Changing a minibinder against a protein tyrosine phosphatase

How can a small helical protein fit a surface made largely of loops, where greasy side chains, exposed backbone and charges of both signs lie close together? Covering the greasy parts is generally favorable, but any polar group that loses its water needs a new partner. This is the problem posed by a site on our target, a protein tyrosine phosphatase from Actinomycetota.

The target sequence is: MAGAAGVPPTICFLCTGNAARSVMARAMFADRAPDYRAVGAGTLVLEGLPMSQRTRSALADHGLADPDHRSRQFGTEHVAVDLVVAMEPGHVAWIRRHHPAVAARTATLSRLVRDLPAGGPLAERVASLGLSAVEVEDWEEVVDPAAGDQADFDACAATLDELVGRLVDRLGSAC

The starting binder, 75 residues in three helices, is: SPEVAAIFYRAVREVRGTVERIDPEDRERLADTFERLSYMLVLARAYSGDLTRADYRRIRAQIRALRAQVEALLN

Backbone model:
């Protein structure tokens, strides 16, 4: 309800470059879950890069666009988000090293789809997972398509479309 | 615009060459900088042909700054 002080929960999608995976996941999430605020960031970013043509094409196949996207480094302005959704174990490890204050609110997309409890306030559900101490595992990876061809971007988009849909179902309404 | 893309690829390759010359023993001190530099070749492939001249200048400046940080830490 308005118990969130009228401010929607903020979900930060995190990958390496904020150029492919987190860009697509953010756009897919925002489309499905308009009662949440969705932002994206990266761990190793060249600031201000636009979305690549391969990312734009893959996203367009899902009926989505984000023409104003510019790559952003995960930094102090992101520490207050309600949940960081990472794309692989290395991103969780990076958060633990560089931004330990959000480690308890950081997990991979795949782990959240499996483990996020249904029902109740989001902060309590997230806290119940013990995320700062979880042993992250290889199965949690959404493979970075950036080294590959358009088919790799398209396959990544299909994977993210499925996982984000399941995450939205687990999260439920923000109110 | 092809000439601008060639400049970008050369800058990224020079950064990769620097990263590959870092002794393994020194990499822990440089972990974030090394990882960022190593990822730039992946980014160069992802953005080939997509960027404006202003975008290339911004990226090239950022790559040069990272290279300088690595070189400073090796001295």
């Amino acid at each position: 309800m308005a118990g969130a002080a009228g401010v929607p929960p903020t979900i930060c999608f995190l990958c390496t470059g904020n150029a492919a995976r987190s860009v697509m996941a953010r756009a897919m999430f925002a489309d499905r879950a308009p009662d949440y605020r969705a932002v994206g960031a990266g761990t190793l970013v060249l600031e201000g890069l636009p979305m690549s043509q391969r990312t734009r094409s893959a996203l367009a196949d899902h009926g989505l666009a984000d023409p104003d996207h510019r790559s952003r480094q995960f930094g102090t302005e992101h520490v207050a988000v309600d949940l960081v959704v990472a794309m692989e174990p290395g991103h969780v490890a990076w958060i633990r090293r560089h931004h330990p204050a959000v480690a308890a609110r950081t997990a991979t997309l795949s782990r959240l789809v499996r483990d996020l409890p249904a029902g109740g306030p989001l902060a309590e559900r997230v806290a119940s997972l013990g995320l700062s101490a979880v042993e992250v595992e290889d199965w949690e990876e959404v493979v970075d398509p950036a080294a590959g061809d358009q088919a790799d971007f398209d396959a990544c988009a299909a994977t993210l479309d499925e996982l984000v849909g399941r995450l939205v179902d687990r999260l439920g309404s923000a109110c | 615009s092809p000439e601008v893309a060639a400049i970008f690829y050369r800058a990224v390759r020079e950064v990769r060459g620097t990263v590959e010359r870092i002794d393994p023993e020194d990499r822990e001190r440089l972990a974030d900088t090394f990882e960022r530099l190593s990822y730039m070749l992946v980014l160069a492939r992802a953005y080939s042909g997509d960027l404006t001249r202003a975008d290339y200048r911004r990226i090239r400046a950022q790559i040069r700054a990272l290279r300088a940080q690595v070189e400073a830490l090796l001295n």

All structures and shifts in binding here come from computation, not from measurement. Each mutant is made from and compared with the reference, the best design so far, which at first is the starting binder.

Does A31L/E35L/D50T disrupt the binder's association with the target? Yes, association is predicted to be disrupted. All three changes lie in binder helix 2. Ala31 has no steady contact, Glu35 rests against target Leu44, and Asp50 lies against target Ser52 and Gln53, hydrogen bonding to the Gln53 backbone. The mutant cannot be placed reliably on the target. Losing either acid may matter, but their effects cannot be separated.

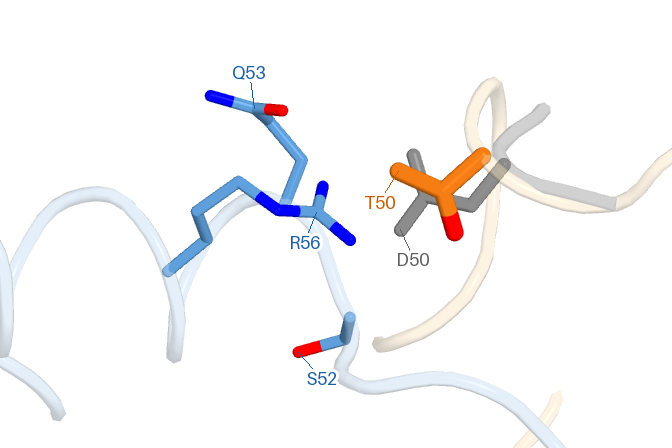
D50T is shown with target Ser52, Gln53 and Arg56, with the old side chain gray, the new one orange and target residues blue. These views use one predicted model apiece and draw its polar contacts as dashes; the description keeps to bonds found in a majority of the models.

Does I22V/A31R/G49D reduce binding to the target? No, it increases predicted binding. Binder loop position 22 makes no steady contact either way, and Arg31 comes near the like charge of target Arg97. Asp49, unlike the glycine it replaces in helix 2, touches target Gln53 and hydrogen bonds to its backbone. That may explain the gain, although binder Arg45 loses its salt bridge to target Asp149. This mutant becomes the reference.

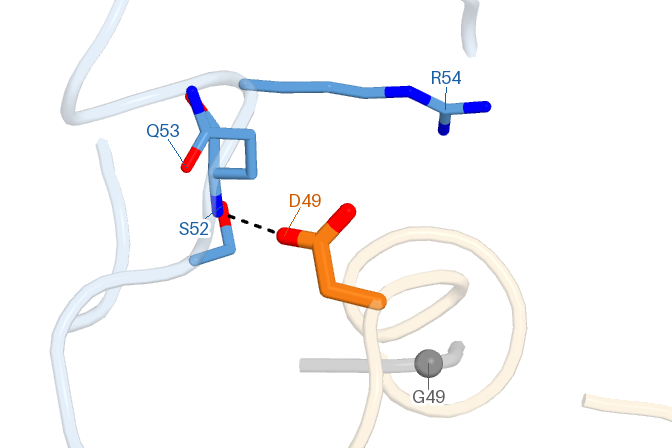
G49D is shown with target Ser52, Gln53 and Arg54.

What is the predicted binding consequence of R31I? Decline. The drop is large, and no dependable bound structure emerges. Removing a positive charge near target Arg97 looks helpful, so the contacts do not explain this result. The binder keeps Arg31.

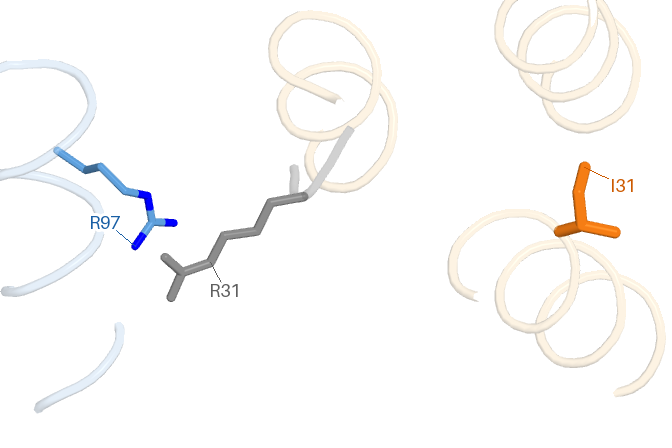
R31I is shown near target Arg97, with the mutant laid onto the earlier design's pose.

Does D49E/Y56F leave binding unchanged? No, predicted binding goes up greatly. Binder Glu49 gives up the contacts with target Gln53, and position 56 in helix 3 has no steady contact before or after. Elsewhere, binder Arg36, Tyr39 and Leu43 gain packing against target Val45, Gly17 and Ala19, respectively. Binder Arg31 no longer sits near target Arg97, while hydrogen bonds to target Gln73 and Arg54 disappear. Helix 2 may be better seated, though neither change can be credited alone. Both enter the reference.

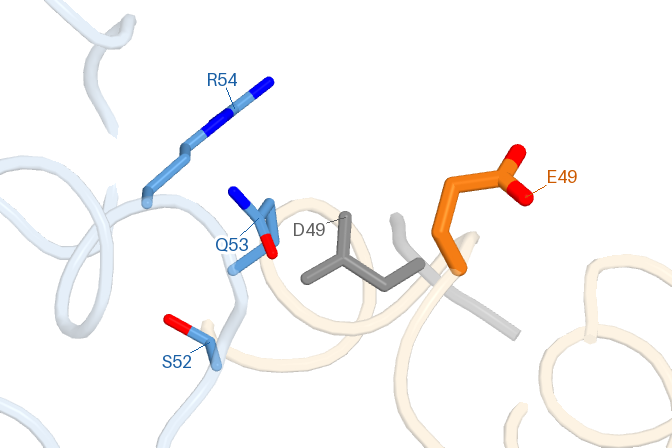
D49E is shown with target Ser52, Gln53 and Arg54.

Does the L43Y/R58L mutant hold on to the target more tightly? Seemingly not; its predicted grip loosens greatly. In the reference, Leu43 of helix 2 nestles against target Ala19, and Arg58 of helix 3 lies near the like charge of target Arg70. The mutant's placement is uncertain. Tyrosine may be too bulky or polar for the space by Ala19, but R58L could contribute too. Neither change is kept.

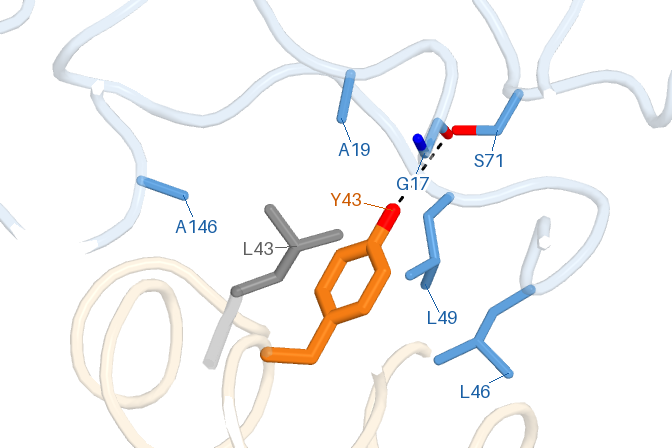
L43Y is shown with target residues including Gly17, Ala19, Leu46 and Leu49.

Does A54D disrupt the binder's association with the target? No, predicted association is essentially unaffected. Neither alanine nor aspartate at this position in binder helix 3 touches the target steadily, which probably explains why the charge is tolerated. The reference stays as it is.

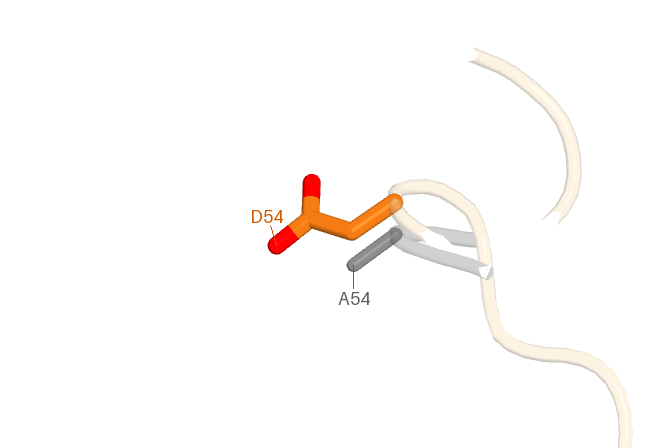
A54D is shown with no target residue close enough to draw.

Does R45Y/D50E reduce binding to the target? Yes, it sharply reduces predicted binding. Although near the like charge of target Arg54, binder Arg45 hydrogen bonds to the target's Ala147 backbone and, in this reference, pairs with its Asp149. Binder Asp50 holds the target's Gln53 backbone and forms a salt bridge with its Arg56. The mutant has no reliable pose. Tyrosine lacks arginine's charge and glutamate reaches farther than aspartate, so either could spoil these pairings. Both are dropped.

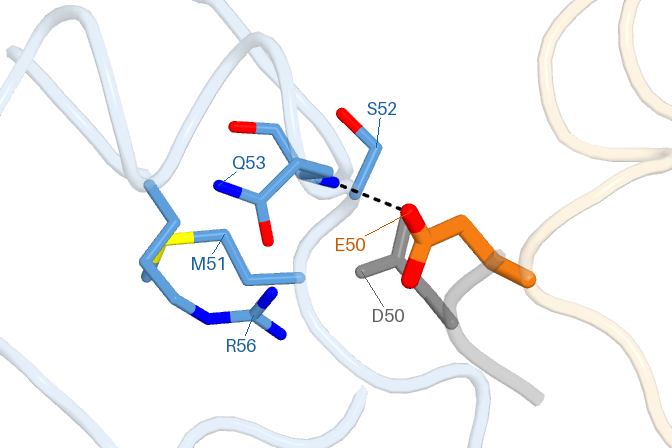
D50E is shown with target Met51, Ser52, Gln53 and Arg56.

Which word describes the predicted effect of D32T/R36Q/D50Q on binding? Decline. It is steep, and the bound arrangement becomes uncertain. Binder Asp32 only grazes target Leu44 and His98, whereas Arg36 lies along target Leu44 and Val45 and hydrogen bonds to the Val45 backbone. Glutamine at binder position 50 cannot form a salt bridge with target Arg56. Positions 36 and 50 are thus the likelier causes, though neither is isolated. The reference stands.

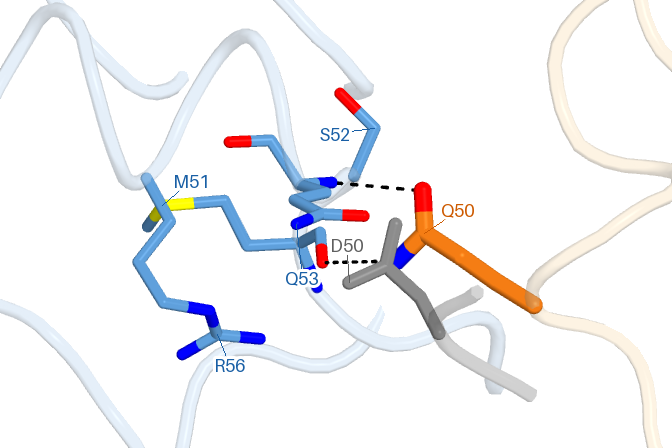
D50Q is shown with target Met51, Ser52, Gln53 and Arg56.

Does Y39I leave binding unchanged? No, predicted binding goes far down. Tyr39, midway along binder helix 2, presses against target Thr16, Gly17 and Asp144 and hydrogen bonds to Asp144. Isoleucine is shorter and has neither ring nor hydroxyl, and the mutant finds no convincing placement. This single change suggests that tyrosine's reach, shape or polar tip helps anchor the binder. Tyr39 stays.

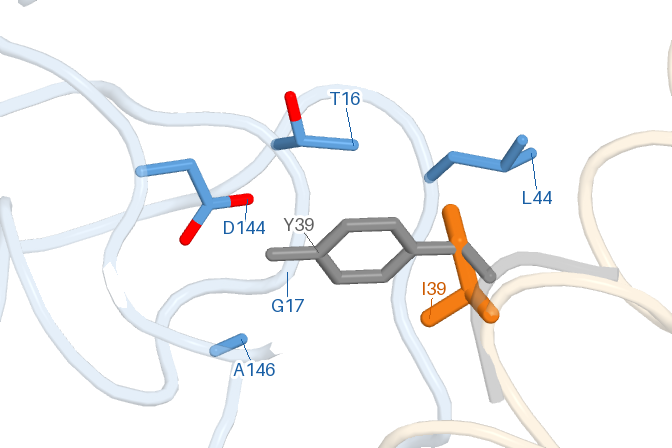
Y39I is shown with target residues including Thr16, Gly17 and Asp144.

Does the R45K/A46L/A54D mutant hold on to the target more tightly? Seemingly not; its modelled grip is much looser. Binder Lys45 keeps the hydrogen bond to the target's Ala147 backbone but loses the salt bridge to its Asp149. Binder Leu46 packs against target Ser52 and Phe153, which alanine only brushes, yet the binder loses packing against target Ala19 and its salt bridge to target Arg56. Since A54D alone is neutral, suspicion falls on the lysine or on leucine's bulk. None of the changes is kept.

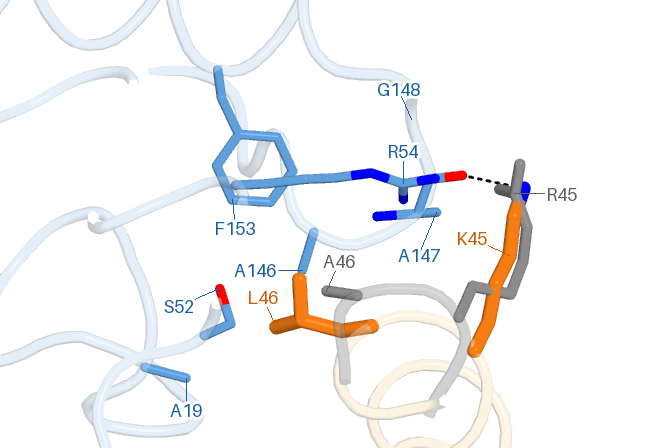
A46L and R45K are shown with target residues including Ser52, Arg54, Ala147 and Phe153.

Does F8Y/L51V/Q62R disrupt the binder's association with the target? Yes, predicted association is severely disrupted. In the reference, Phe8 of helix 1 touches target Leu49, and loop residue Leu51 touches target Pro50. Gln62 of helix 3 meets target Leu46 and Glu47, hydrogen bonding to the Glu47 backbone. None of the replacements makes a steady contact. The binder shifts, gaining hydrogen bonds to target Gly17 and Arg54 but losing contacts with target Val45. Any of the changes could be responsible, and the reference stands.

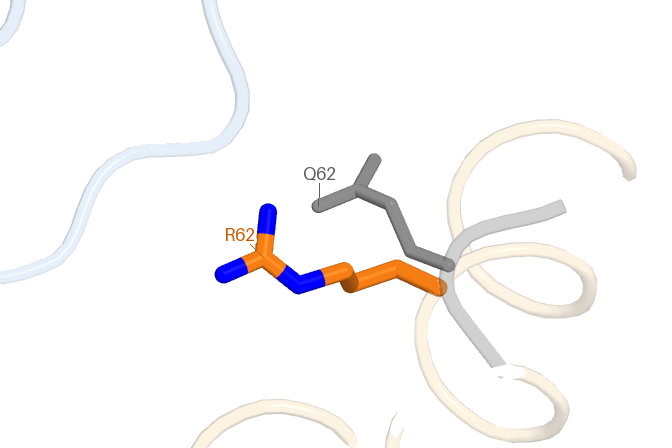
Q62R is shown with the old binder laid onto the new pose and no target residue close enough to draw.

Does L51V alone reduce binding to the target? Yes, it greatly reduces predicted binding. Leu51, between binder helices 2 and 3, leans on target Pro50, and with valine there the complex cannot be modelled confidently. The shorter, beta-branched side chain may miss the proline or alter the loop's shape. Leu51 stays.

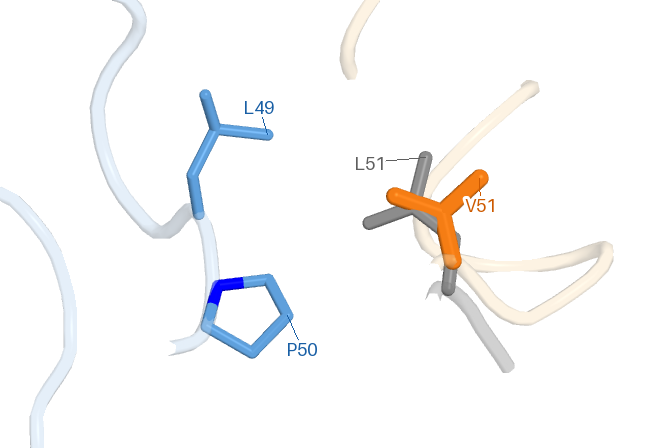
L51V is shown with target Leu49 and Pro50.

What is predicted for binding after F8L? Decline. The loss is large. Binder Leu8 does not maintain phenylalanine's contact with target Leu49, binder Leu43 comes away from target Ala19, and binder Arg31 again approaches target Arg97. Tyrosine also loses the Leu49 contact in the earlier triple mutant, so this position may need a ring that is wholly nonpolar. Phe8 stays.

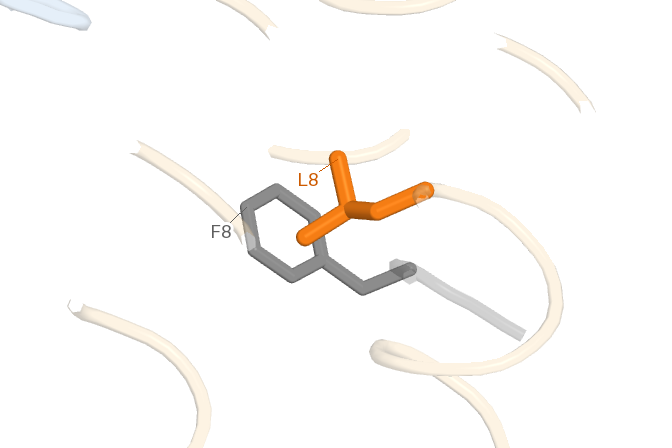
F8L is shown with the old binder laid onto the new pose and no target residue near enough to draw.

Does R45E/R58N leave binding unchanged? No, computed binding falls steeply. Binder Glu45 puts a negative charge where arginine pairs with target Asp149, plausibly turning attraction into repulsion. Binder Asn58 removes a like charge near target Arg70, which looks harmless, but the mutant has no trustworthy pose in which to check either idea. Both changes are dropped.

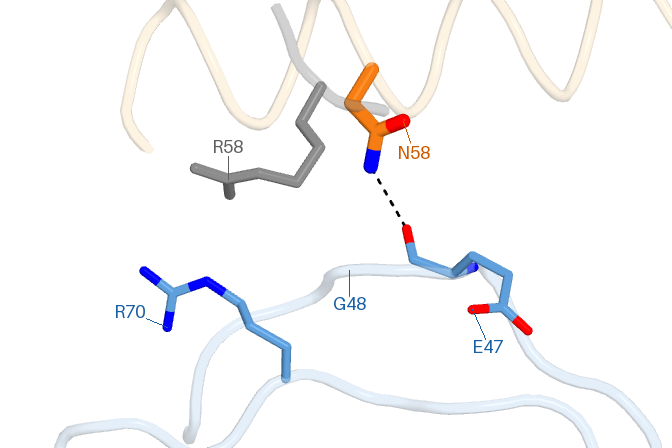
R58N is shown with target Glu47, Gly48 and Arg70.

Does the Q62R mutant hold on to the target more tightly? Seemingly yes; its predicted grip is much tighter. Binder Arg62 gives up glutamine's contacts with target Leu46 and Glu47 and makes no steady ones of its own. The binder shifts, bringing Val4 of helix 1 onto target Pro50 and Ile7 onto target Leu46 and Leu49. This nonpolar packing may outweigh the losses, which include the hydrogen bond from binder Tyr39 to target Asp144. The earlier decline with F8Y/L51V/Q62R therefore probably arises from the accompanying changes. Q62R enters the reference.

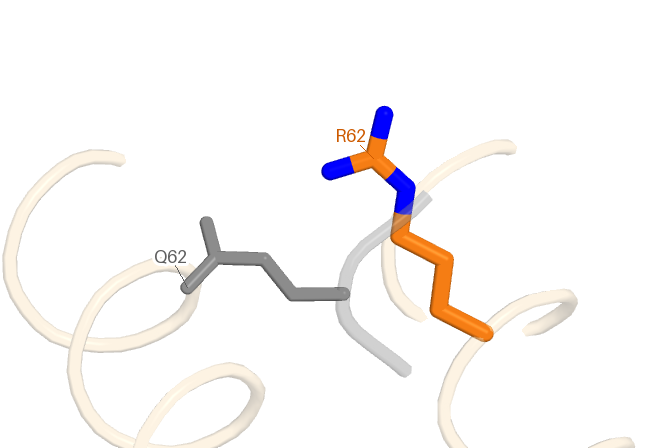
Q62R is shown with the old binder laid onto the new pose and no target residue near enough to draw.

Does R36K/Y39R disrupt the binder's association with the target? Yes, association is predicted to be badly disrupted. In the reference, Arg36 rests on target Leu44, while Tyr39 covers target Thr16 and Gly17 and hydrogen bonds to the Gly17 backbone. The mutant cannot be positioned with confidence. Given Y39I, losing tyrosine is the likelier cause, though lysine may contribute. Neither change is kept.

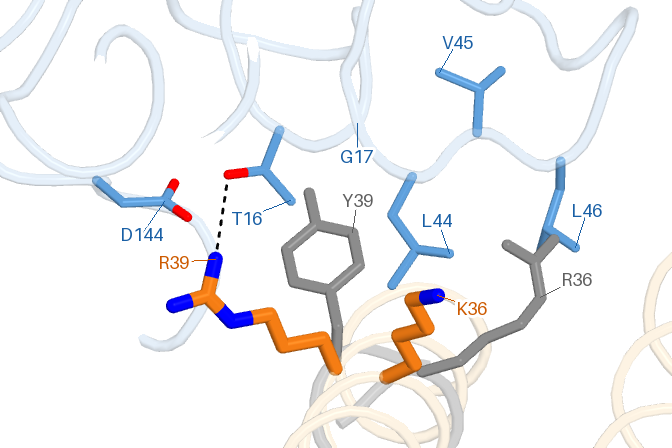
Y39R and R36K are shown with target residues including Thr16, Gly17, Leu44 and Asp144.

The best design overall carries I22V/A31R/G49E/Y56F/Q62R. It is predicted to bind far better than the starting binder, and its interface is modelled with confidence.

Its sequence is: SPEVAAIFYRAVREVRGTVERVDPEDRERLRDTFERLSYMLVLARAYSEDLTRADFRRIRARIRALRAQVEALLN

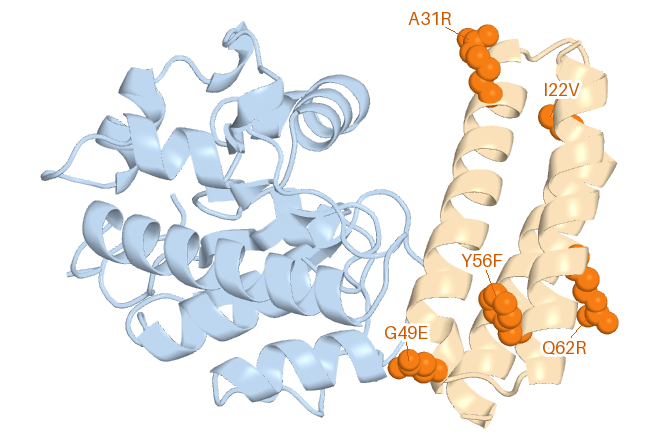
The final complex is shown with the target pale blue, the binder pale orange and side chains that differ from the start as orange spheres.

The predictions favor a binder that covers the target's Leu46, Leu49 and Pro50 with nonpolar side chains, here Val4, Ile7, Phe8 and Ala11 from helix 1 and Leu43 from helix 2. Binder Tyr47, never varied, adds a ring and a hydrogen bond to the target's Pro50 backbone. Single changes support phenylalanine at binder position 8 and tyrosine at 39, the latter against target Thr16 and Gly17. They also support binder Arg31 and Leu51, although neither makes a steady contact in the final complex.

Around this patch, the predictions favor matched polar groups. Binder Arg45 pairs with target Asp149 and the nearby backbone, binder Asp50 meets the target's Gln53 backbone, and binder Glu49 ends up paired with target Arg54. These preferences are less certain because those positions change only in combination. The predictions argue against removing the rings at binder positions 8 and 39 or shortening Leu51 and, more tentatively, against adding bulk at 43 or 46 or replacing Arg36, Arg45 or Asp50, even with a side chain of the same charge.